Mutating a nanobody against a bacterial RimJ/RimL family acetyltransferase

Our target is a bacterial RimJ/RimL family protein N-acetyltransferase: MREIITDRLVIRKFTEHDGEDLYEYFSNPKVLEFEPYKPYSREKSYSEAKRRADDQRFLAVCLKNGKLIGNFYFAKEEFETWEVGYVFNDQYWGKGYATEGLLALMKYGFHELGVRRMIAMCDPQNPHSWKLLERVGMRREGTLLKNVYFFTDEDGNPIWKDTYEYGILKSEFQL

Our starting nanobody, numbered sequentially rather than by an antibody scheme, is: DVQLQASGGGSVQAGGSLRLSCVASQNLSDNTLLGWYRQVPGSQRERVALIFRSLTFYAGSVEGRFTISRDNAKNSIYLQMNNLKPEDSAVYYCRADGDDDYWGQGTQVTVSS

This is the structural model for those sequences.
């Protein structure tokens, strides 16, 4: 994968040196509200950056000065379908970085990687996420009721969550 | 609540040019995805051009002939359409999609051979 360069961003592979910037947002429970993770320690964040440096599915989203401010998950599945996910540092929310990065990744995937179809999953209770997906042209293809849990309640019972499924075809992007 | 007012449509001979304008009632944030779409009766509305900050995207059928731009001081989005073809005939809609999604009322473009 080549670097993707936008007006304000460089999207690249993770490196072992991304641990401190990753810690900044993976230690923040606000950032992880809709993610299947508990907040990371500094040690776990450094270990995770090292792991992601060897995993092509994770993309570092960086400012031009090199600061990591978020990431994409971008993984090839069967039938030339790719899944996209994203997590951004809350200090950089509301500034259009997610829209900018996702549009650039979609263009790169459809034009250069032979992506036929992209999909994304998000929580219906996270309107910023599904509004982003709709803004960039993805269609809600389904609502999965109570299909997953990430955590249990005080009694050990699953806290079941719904999921929105989004998709877009290369022929629908056409940009 | 944002209102978008599209204008600049009209009739033109093939090979001609038109410039579409879309004026917003409020300031358009740099964090808003702006665009032009078009629709022929009986067909789905299709994306023509998008702009997000300095990033521009064009449908393959218009690339090299159309240019999208914005003027923040005038709260305006433009579509310069050069070398127009009969297949470009449609109603053109501007769109502003940020925290909320707004559409203009449309402006008719008719290109005669």
């Amino acid at each position: 994968m080549r670097e993707i360069i936008t007006d304000r961003l460089v999207i690249r592979k993770f490196t072992e040196h991304d641990g401190e910037d990753l810690y900044e947002y993976f230690s923040n429970p606000k950032v992880l509200e809709f993610e299947p993770y508990k907040p990371y320690s500094r040690e776990k964040s450094y270990s995770e950056a090292k792991r992601r440096a060897d995993d092509q599915r994770f993309l570092a989203v960086c400012l031009k000065n090199g600061k990591l401010i978020g990431n994409f998950y971008f993984a090839k599945e069967e039938f030339e379908t790719w899944e996209v996910g994203y997590v951004f540092n809350d200090q950089y929310w509301g500034k259009g970085y997610a829209t900018e990065g996702l549009l650039a990744l979609m263009k790169y995937g459809f034009h250069e990687l032979g992506v036929r179809r992209m999909i994304a999953m998000c929580d219906p209770q996270n309107p910023h996420s599904w509004k982003l997906l709709e803004r960039v042209g993805m269609r809600r293809e389904g609502t999965l009721l109570k299909n997953v849990y990430f955590f249990t309640d005080e009694d050990g019972n699953p806290i079941w969550k719904d999921t929105y499924e989004y998709g877009i075809l290369k022929s629908e992007f056409q940009l | 609540d944002v209102q978008l007012q599209a204008s600049g449509g009209g009739s033109v001979q093939a090979g001609g040019s038109l410039r579409l304008s879309c004026v917003a009632s409020q300031n358009l944030s740099d964090n808003t995805l702006l665009g032009w779409y078009r629709q022929v009766p009986g067909s789905q509305r299709e994306r023509v051009a998008l702009i997000f900050r300095s990033l521009t995207f064009y449908a393959g059928s218009v690339e090299g002939r159309f240019t999208i731009s914005r003027d923040n001081a005038k709260n305006s989005i433009y579509l310069q359409m050069n070398n127009l073809k009969p297949e470009d005939s449609a109603v053109y809609y501007c769109r502003a999609d940020g925290d909320d999604d707004y559409w203009g009322q449309g402006t008719q473009v008719t290109v005669s051979s």

Every structure and every verdict on binding here is a computed prediction, and none has been checked by experiment.

1. We begin with Y58V, which underperforms the starting design in silico. The nanobody's Tyr58, in CDR2, only brushes Gln174 and Leu175 at the end of the target chain, and valine keeps just a faint touch on Gln174. The other losses lie farther away: framework Arg47 gives up its hydrogen bond to the backbone of target Phe173 and its contact with Leu175, while Leu33 in CDR1 leaves target Leu103. Perhaps removing the ring shifts how the nanobody sits. The starting design remains the current lead.

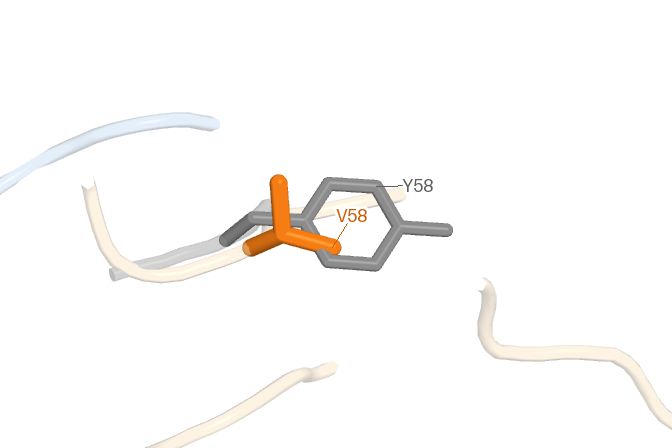
Y58V, with the old binder laid onto the new pose and no target residue near enough to draw; close-ups show the old side chain in gray, the new in orange and target residues in blue. In every panel, a dashed line is a polar contact in that particular model; the text follows the consensus of the predictions, so the two can differ.

2. Next comes L55F, and its predicted effect is strongly negative. Leu55 in CDR2 lies just within reach of the target's Thr6, in a loop, and Glu100, in a helix. With phenylalanine, the model cannot place the nanobody reliably, so we have no new contacts to read. A broad, rigid ring may be a poor match for the space between loop and helix.

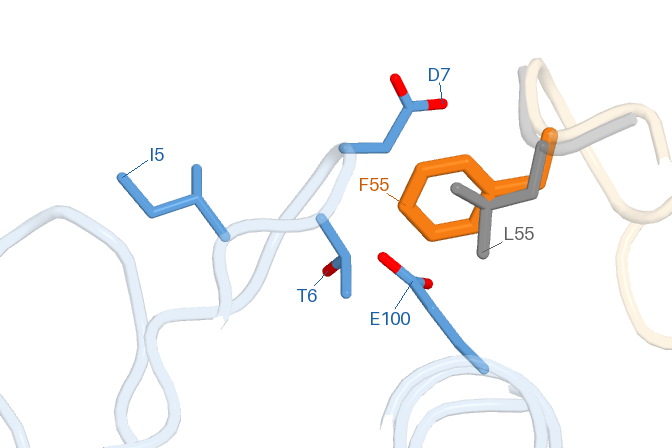
L55F, shown with target Ile5, Thr6, Asp7 and Glu100.

3. N31W is predicted to diminish binding sharply. In CDR1, Asn31 hydrogen bonds to the backbone of target Gly94 and rests against Lys95 and Gly96 in the same loop. The tryptophan variant yields no trustworthy complex. Glycines leave the backbone exposed for a small polar side chain to approach, and a bulky indole probably cannot reproduce that close fit.

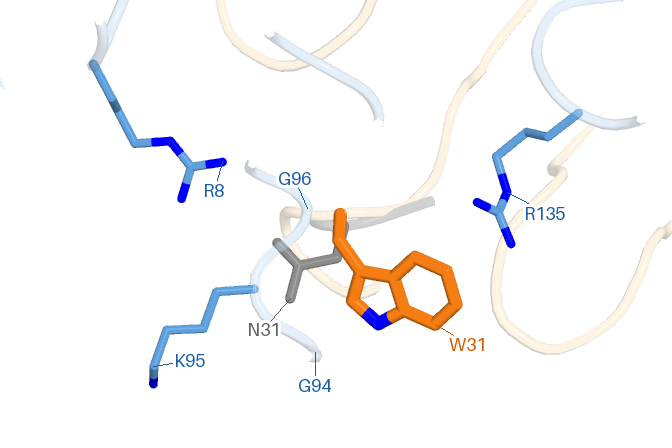
N31W, shown with target Arg8, Gly94, Lys95, Gly96 and Arg135.

4. The pair L33I/Y58R underperforms the current lead by a wide margin in silico. The nanobody's Leu33 normally reaches target Leu103 and Arg135, on separate helices, while Tyr58 grazes Gln174 and Leu175. Isoleucine moves a branch closer to the backbone, and arginine brings a positive charge to the edge of the interface. The resulting placement is too uncertain to interpret, and we cannot say which mutation is responsible.

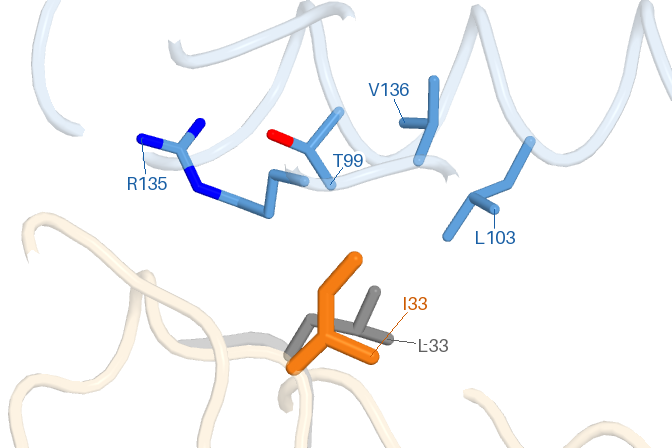
L33I, shown with target Thr99, Leu103, Arg135 and Val136.

5. With R53K, the predicted effect is heavily negative. Arg53 in CDR2 lies against the target's Arg8, although both are positively charged. Lysine keeps that charge, yet leaves the model without a dependable binding arrangement. Charge alone is evidently not enough. The flat guanidinium groups of arginines can stack despite their repulsion, and lysine has no such face to offer, which is one possible explanation.

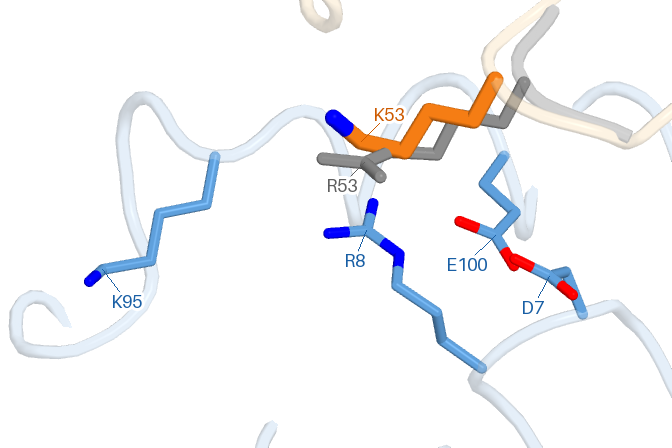
R53K, shown with target Asp7, Arg8, Lys95 and Glu100.

6. Now take L55M/Y58V, which outperforms the current lead in silico. Where Leu55 only skimmed the target's Thr6 and Glu100, Met55 settles against both. Val58 stays marginal, much like the tyrosine, near Gln174 and Leu175, and the nanobody's Arg47 loses its hydrogen bond to the backbone of target Glu172. Since Y58V alone was unfavorable, methionine is the likelier source of the gain. Its flexible, unbranched chain may follow a surface that leucine and phenylalanine fit less well. Both mutations go forward in the new lead.

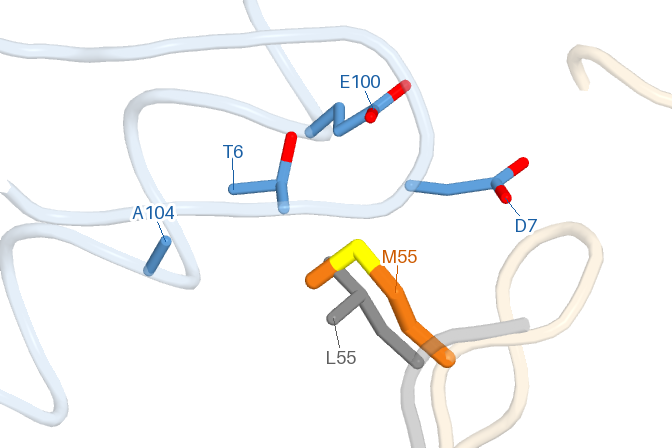
L55M, shown with target Thr6, Asp7, Glu100 and Ala104.

7. Binding is predicted to diminish greatly with R53E. On paper, exchanging the nanobody's Arg53 for glutamate turns a like-charge contact with target Arg8 into an attraction. In the model, however, no credible complex emerges. The target's acidic Asp7 and Glu100 are also nearby and might repel a glutamate. But lysine fared badly too, so the loss of arginine's particular shape is the more consistent inference.

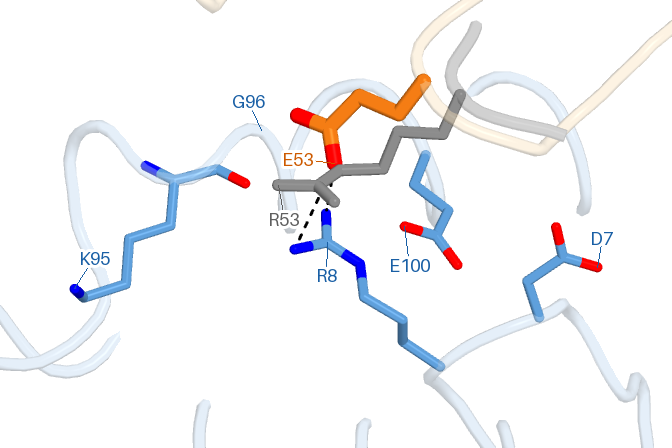
R53E, shown with target Asp7, Arg8, Lys95, Gly96 and Glu100.

8. For N31L/R53D, the predicted effect is severely negative. A leucine side chain cannot make Asn31's hydrogen bond to the backbone of target Gly94, and aspartate is much shorter than the arginine that lay against target Arg8. The nanobody's position is again unresolved. Both sites have already proved sensitive to other substitutions, so either mutation could account for this.

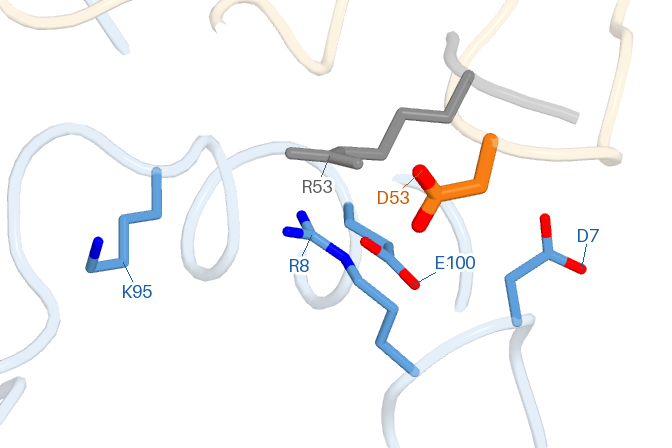
R53D, shown with target Asp7, Arg8, Lys95 and Glu100.

9. F57E substantially underperforms in silico. Phe57 in CDR2 covers the target's Leu103, Lys107 and Leu175. Glutamate still meets Lys107 and Leu175, and even forms a salt bridge with the lysine, but it loses Leu103. The neighbors rearrange: the nanobody's Met55 trades target Thr6 for Leu103, and Arg47 gains a backbone hydrogen bond with target Gln174 while losing its bond to the Val136 backbone and its contact with Leu175. The salt bridge apparently cannot make up for taking a nonpolar ring off a patch of leucines.

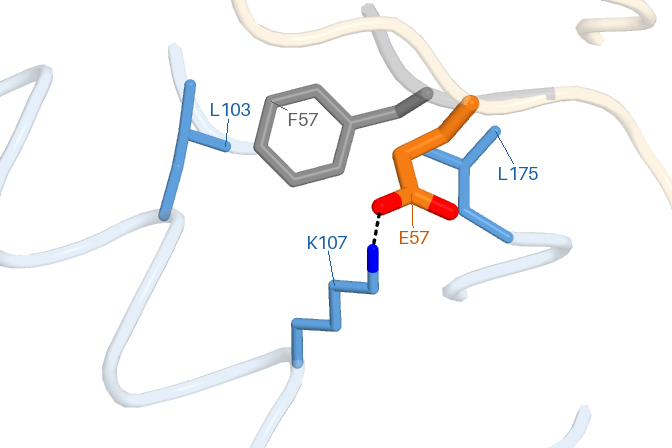
F57E, shown with target Leu103, Lys107 and Leu175.

10. F52Y is predicted to diminish binding. The CDR2 ring at position 52 sits against target Gly96, Thr99 and Glu100, where a loop runs into a helix. Tyrosine retains all of these contacts and adds a hydrogen bond to the Gly96 backbone, so the contacts themselves do not explain the decline. The hydroxyl may crowd the site, or cost more in shed water than its bond repays.

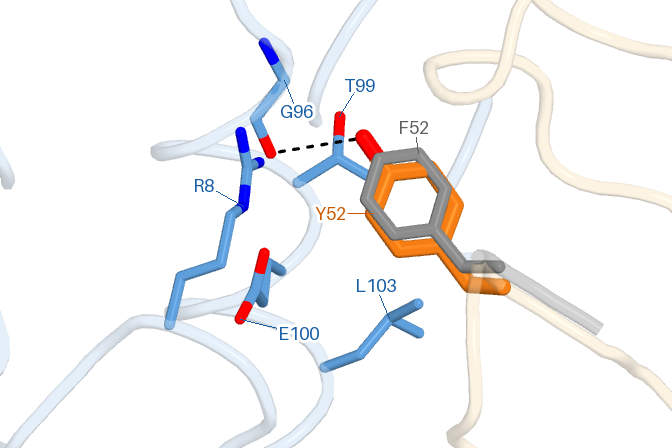
F52Y, shown with target Arg8, Gly96, Thr99, Glu100 and Leu103.

11. Moving to CDR3, we have D97A, whose predicted effect is positive. Asp97 touches the target's Arg135 and engages it through a salt bridge and a backbone hydrogen bond. Alanine keeps only the touch. However, the nanobody's Arg95 now comes against Arg135 and hydrogen bonds to the backbones of target Glu134 and Arg135, near the end of a helix, where carbonyl groups are often free to accept such bonds. A small, neutral residue at 97 plausibly frees Arg95 to reach them. D97A joins the current lead.

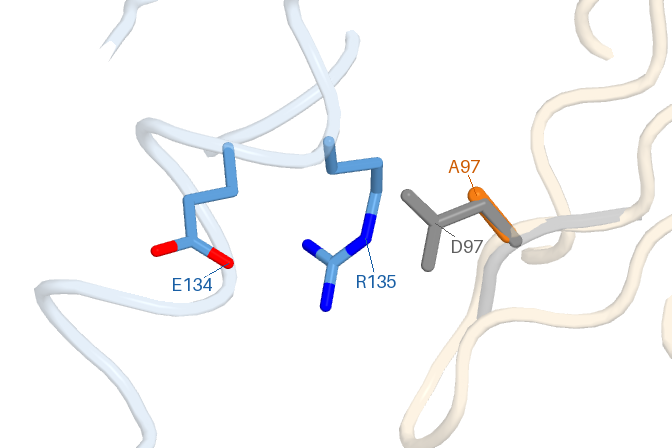
D97A, shown with target Glu134 and Arg135.

12. In silico, R53F underperforms badly. Phenylalanine stays against the target's Arg8 and removes the like-charge pairing, which sounds attractive. Elsewhere, though, the nanobody's Asn31 loses its hydrogen bond to the Gly94 backbone, and Arg95 no longer rests on target Arg135. A flat face alone therefore seems insufficient at position 53, and arginine's reach and polar end may help hold the whole nanobody in register.

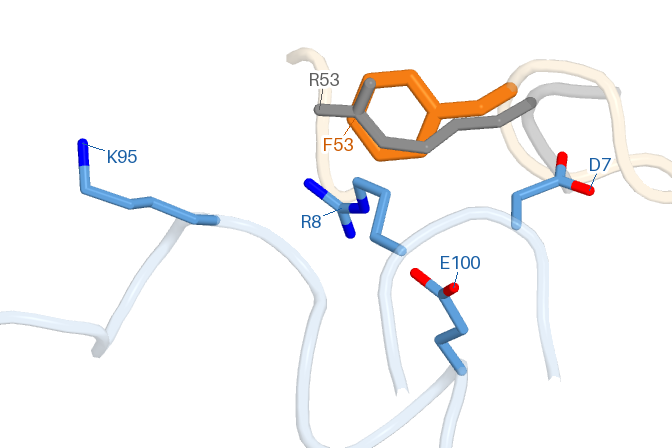
R53F, shown with target Asp7, Arg8, Lys95 and Glu100.

13. R53A is predicted to diminish binding steeply. Alanine falls short of target Arg8 and only grazes Asp7. CDR3 loosens as well: Arg95 loses its hydrogen bond to the backbone of target Glu134 and its contact with Arg135, and the nanobody's Asp100 loses a salt bridge to target Lys131. These distant changes again suggest that Arg53 steadies more than its own corner of the interface.

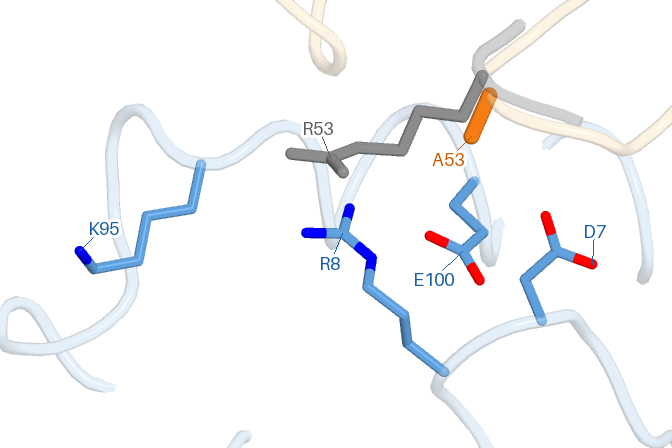
R53A, shown with target Asp7, Arg8, Lys95 and Glu100.

14. M55L restores the original residue, and the predicted effect is strongly negative. In the current lead, Met55 lies against the target's Thr6, Asp7 and Glu100. Leucine keeps Asp7 and Glu100 but misses Thr6, and the nanobody's Arg95 slips off target Arg135. Because Val58 stays in place, this variant isolates the value of methionine and supports the idea that its reach and flexibility suit the site.

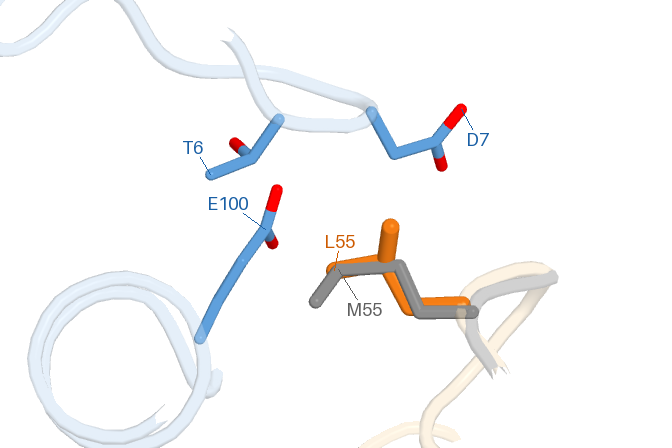
M55L, shown with target Thr6, Asp7 and Glu100.

15. The CDR3 pair A97R/G98F greatly underperforms the current lead in silico. Arg97 touches target Arg135, as alanine did, and hydrogen bonds to the backbones of Glu134 and Arg135. The nanobody's Arg95 loses those very interactions, so they are merely handed over. Phe98 keeps glycine's backbone hydrogen bond to Arg135, with no added contact from its ring. Displacing Arg95 or sacrificing glycine's flexibility could be costly, but this variant cannot separate the two.

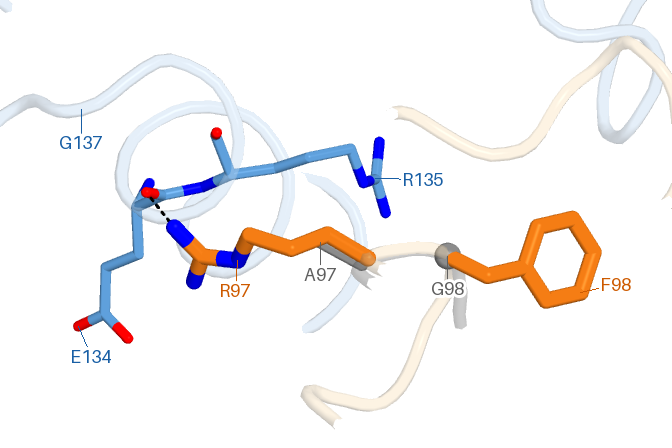
A97R/G98F, shown with target Glu134, Arg135 and Gly137.

16. F52L is predicted to boost binding. Like the phenylalanine it replaces, the nanobody's Leu52 nestles against target Thr99 and Glu100, although it no longer reaches Gly96. Lost contact is no obvious reason for a gain, so we can only infer one. With tyrosine worse and leucine better, this site appears to favor a more compact nonpolar side chain. F52L becomes part of the current lead.

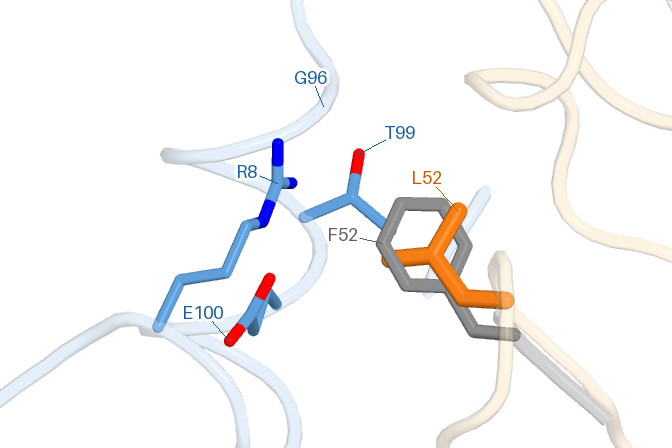
F52L, shown with target Arg8, Gly96, Thr99 and Glu100.

17. R53A, now alongside Leu52, has a negative predicted effect. The contact with target Arg8 disappears, alanine finds no lasting partner, and the nanobody's Arg95 again loses its hydrogen bond to the backbone of target Glu134. The penalty is milder than on the earlier lead, but arginine is still preferred and stays.

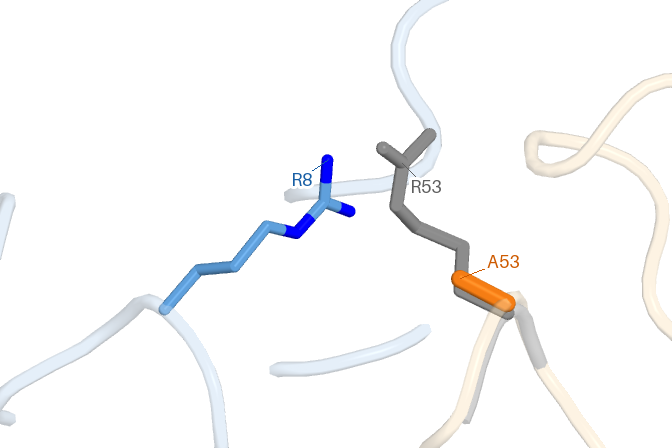
R53A, shown with target Arg8.

The best design overall is thus variant 16, carrying F52L/L55M/Y58V/D97A. It far outperforms the starting nanobody in silico, and its interface is predicted with confidence.

Its sequence is: DVQLQASGGGSVQAGGSLRLSCVASQNLSDNTLLGWYRQVPGSQRERVALILRSMTFVAGSVEGRFTISRDNAKNSIYLQMNNLKPEDSAVYYCRAAGDDDYWGQGTQVTVSS

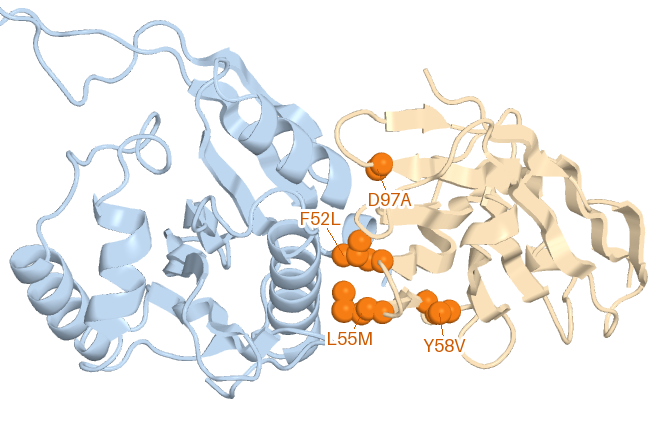
The whole final complex, with the target in pale blue, the nanobody in pale orange and the side chains that differ from the start as orange spheres.

So what does this target want from a binder? Along the helix bearing its Thr99, Glu100, Leu103 and Lys107, the predictions favor well-fitted nonpolar side chains: a compact leucine at 52, a flexible methionine at 55, and phenylalanine at 57, which also reaches target Leu175. The nanobody's Leu33 and Leu50 complete this surface, though neither was tested alone. Val58 is carried along with no demonstrated benefit.

Around that core, the modelled interface relies on polar contacts, many of them to the target's backbone. The nanobody's Asn31 bonds to Gly94, Ser54 and the Met55 backbone to Asp7, and Arg47 to Val136, Phe173 and Gln174. In CDR3, a small Ala97 is favored, apparently letting Arg95 reach target Glu134 and Arg135, while Gly98 holds Arg135 and Asp99 and Asp100 engage Lys131. Position 53 calls for arginine, which is preferred to every replacement tried despite facing the target's Arg8.

The predictions argue against bulky rings at 31 and 55, tyrosine at 52, an acid at 57, and enlarging 97 and 98 together. On this surface, they favor a good fit over an added salt bridge or hydrogen bond that looks appealing in isolation.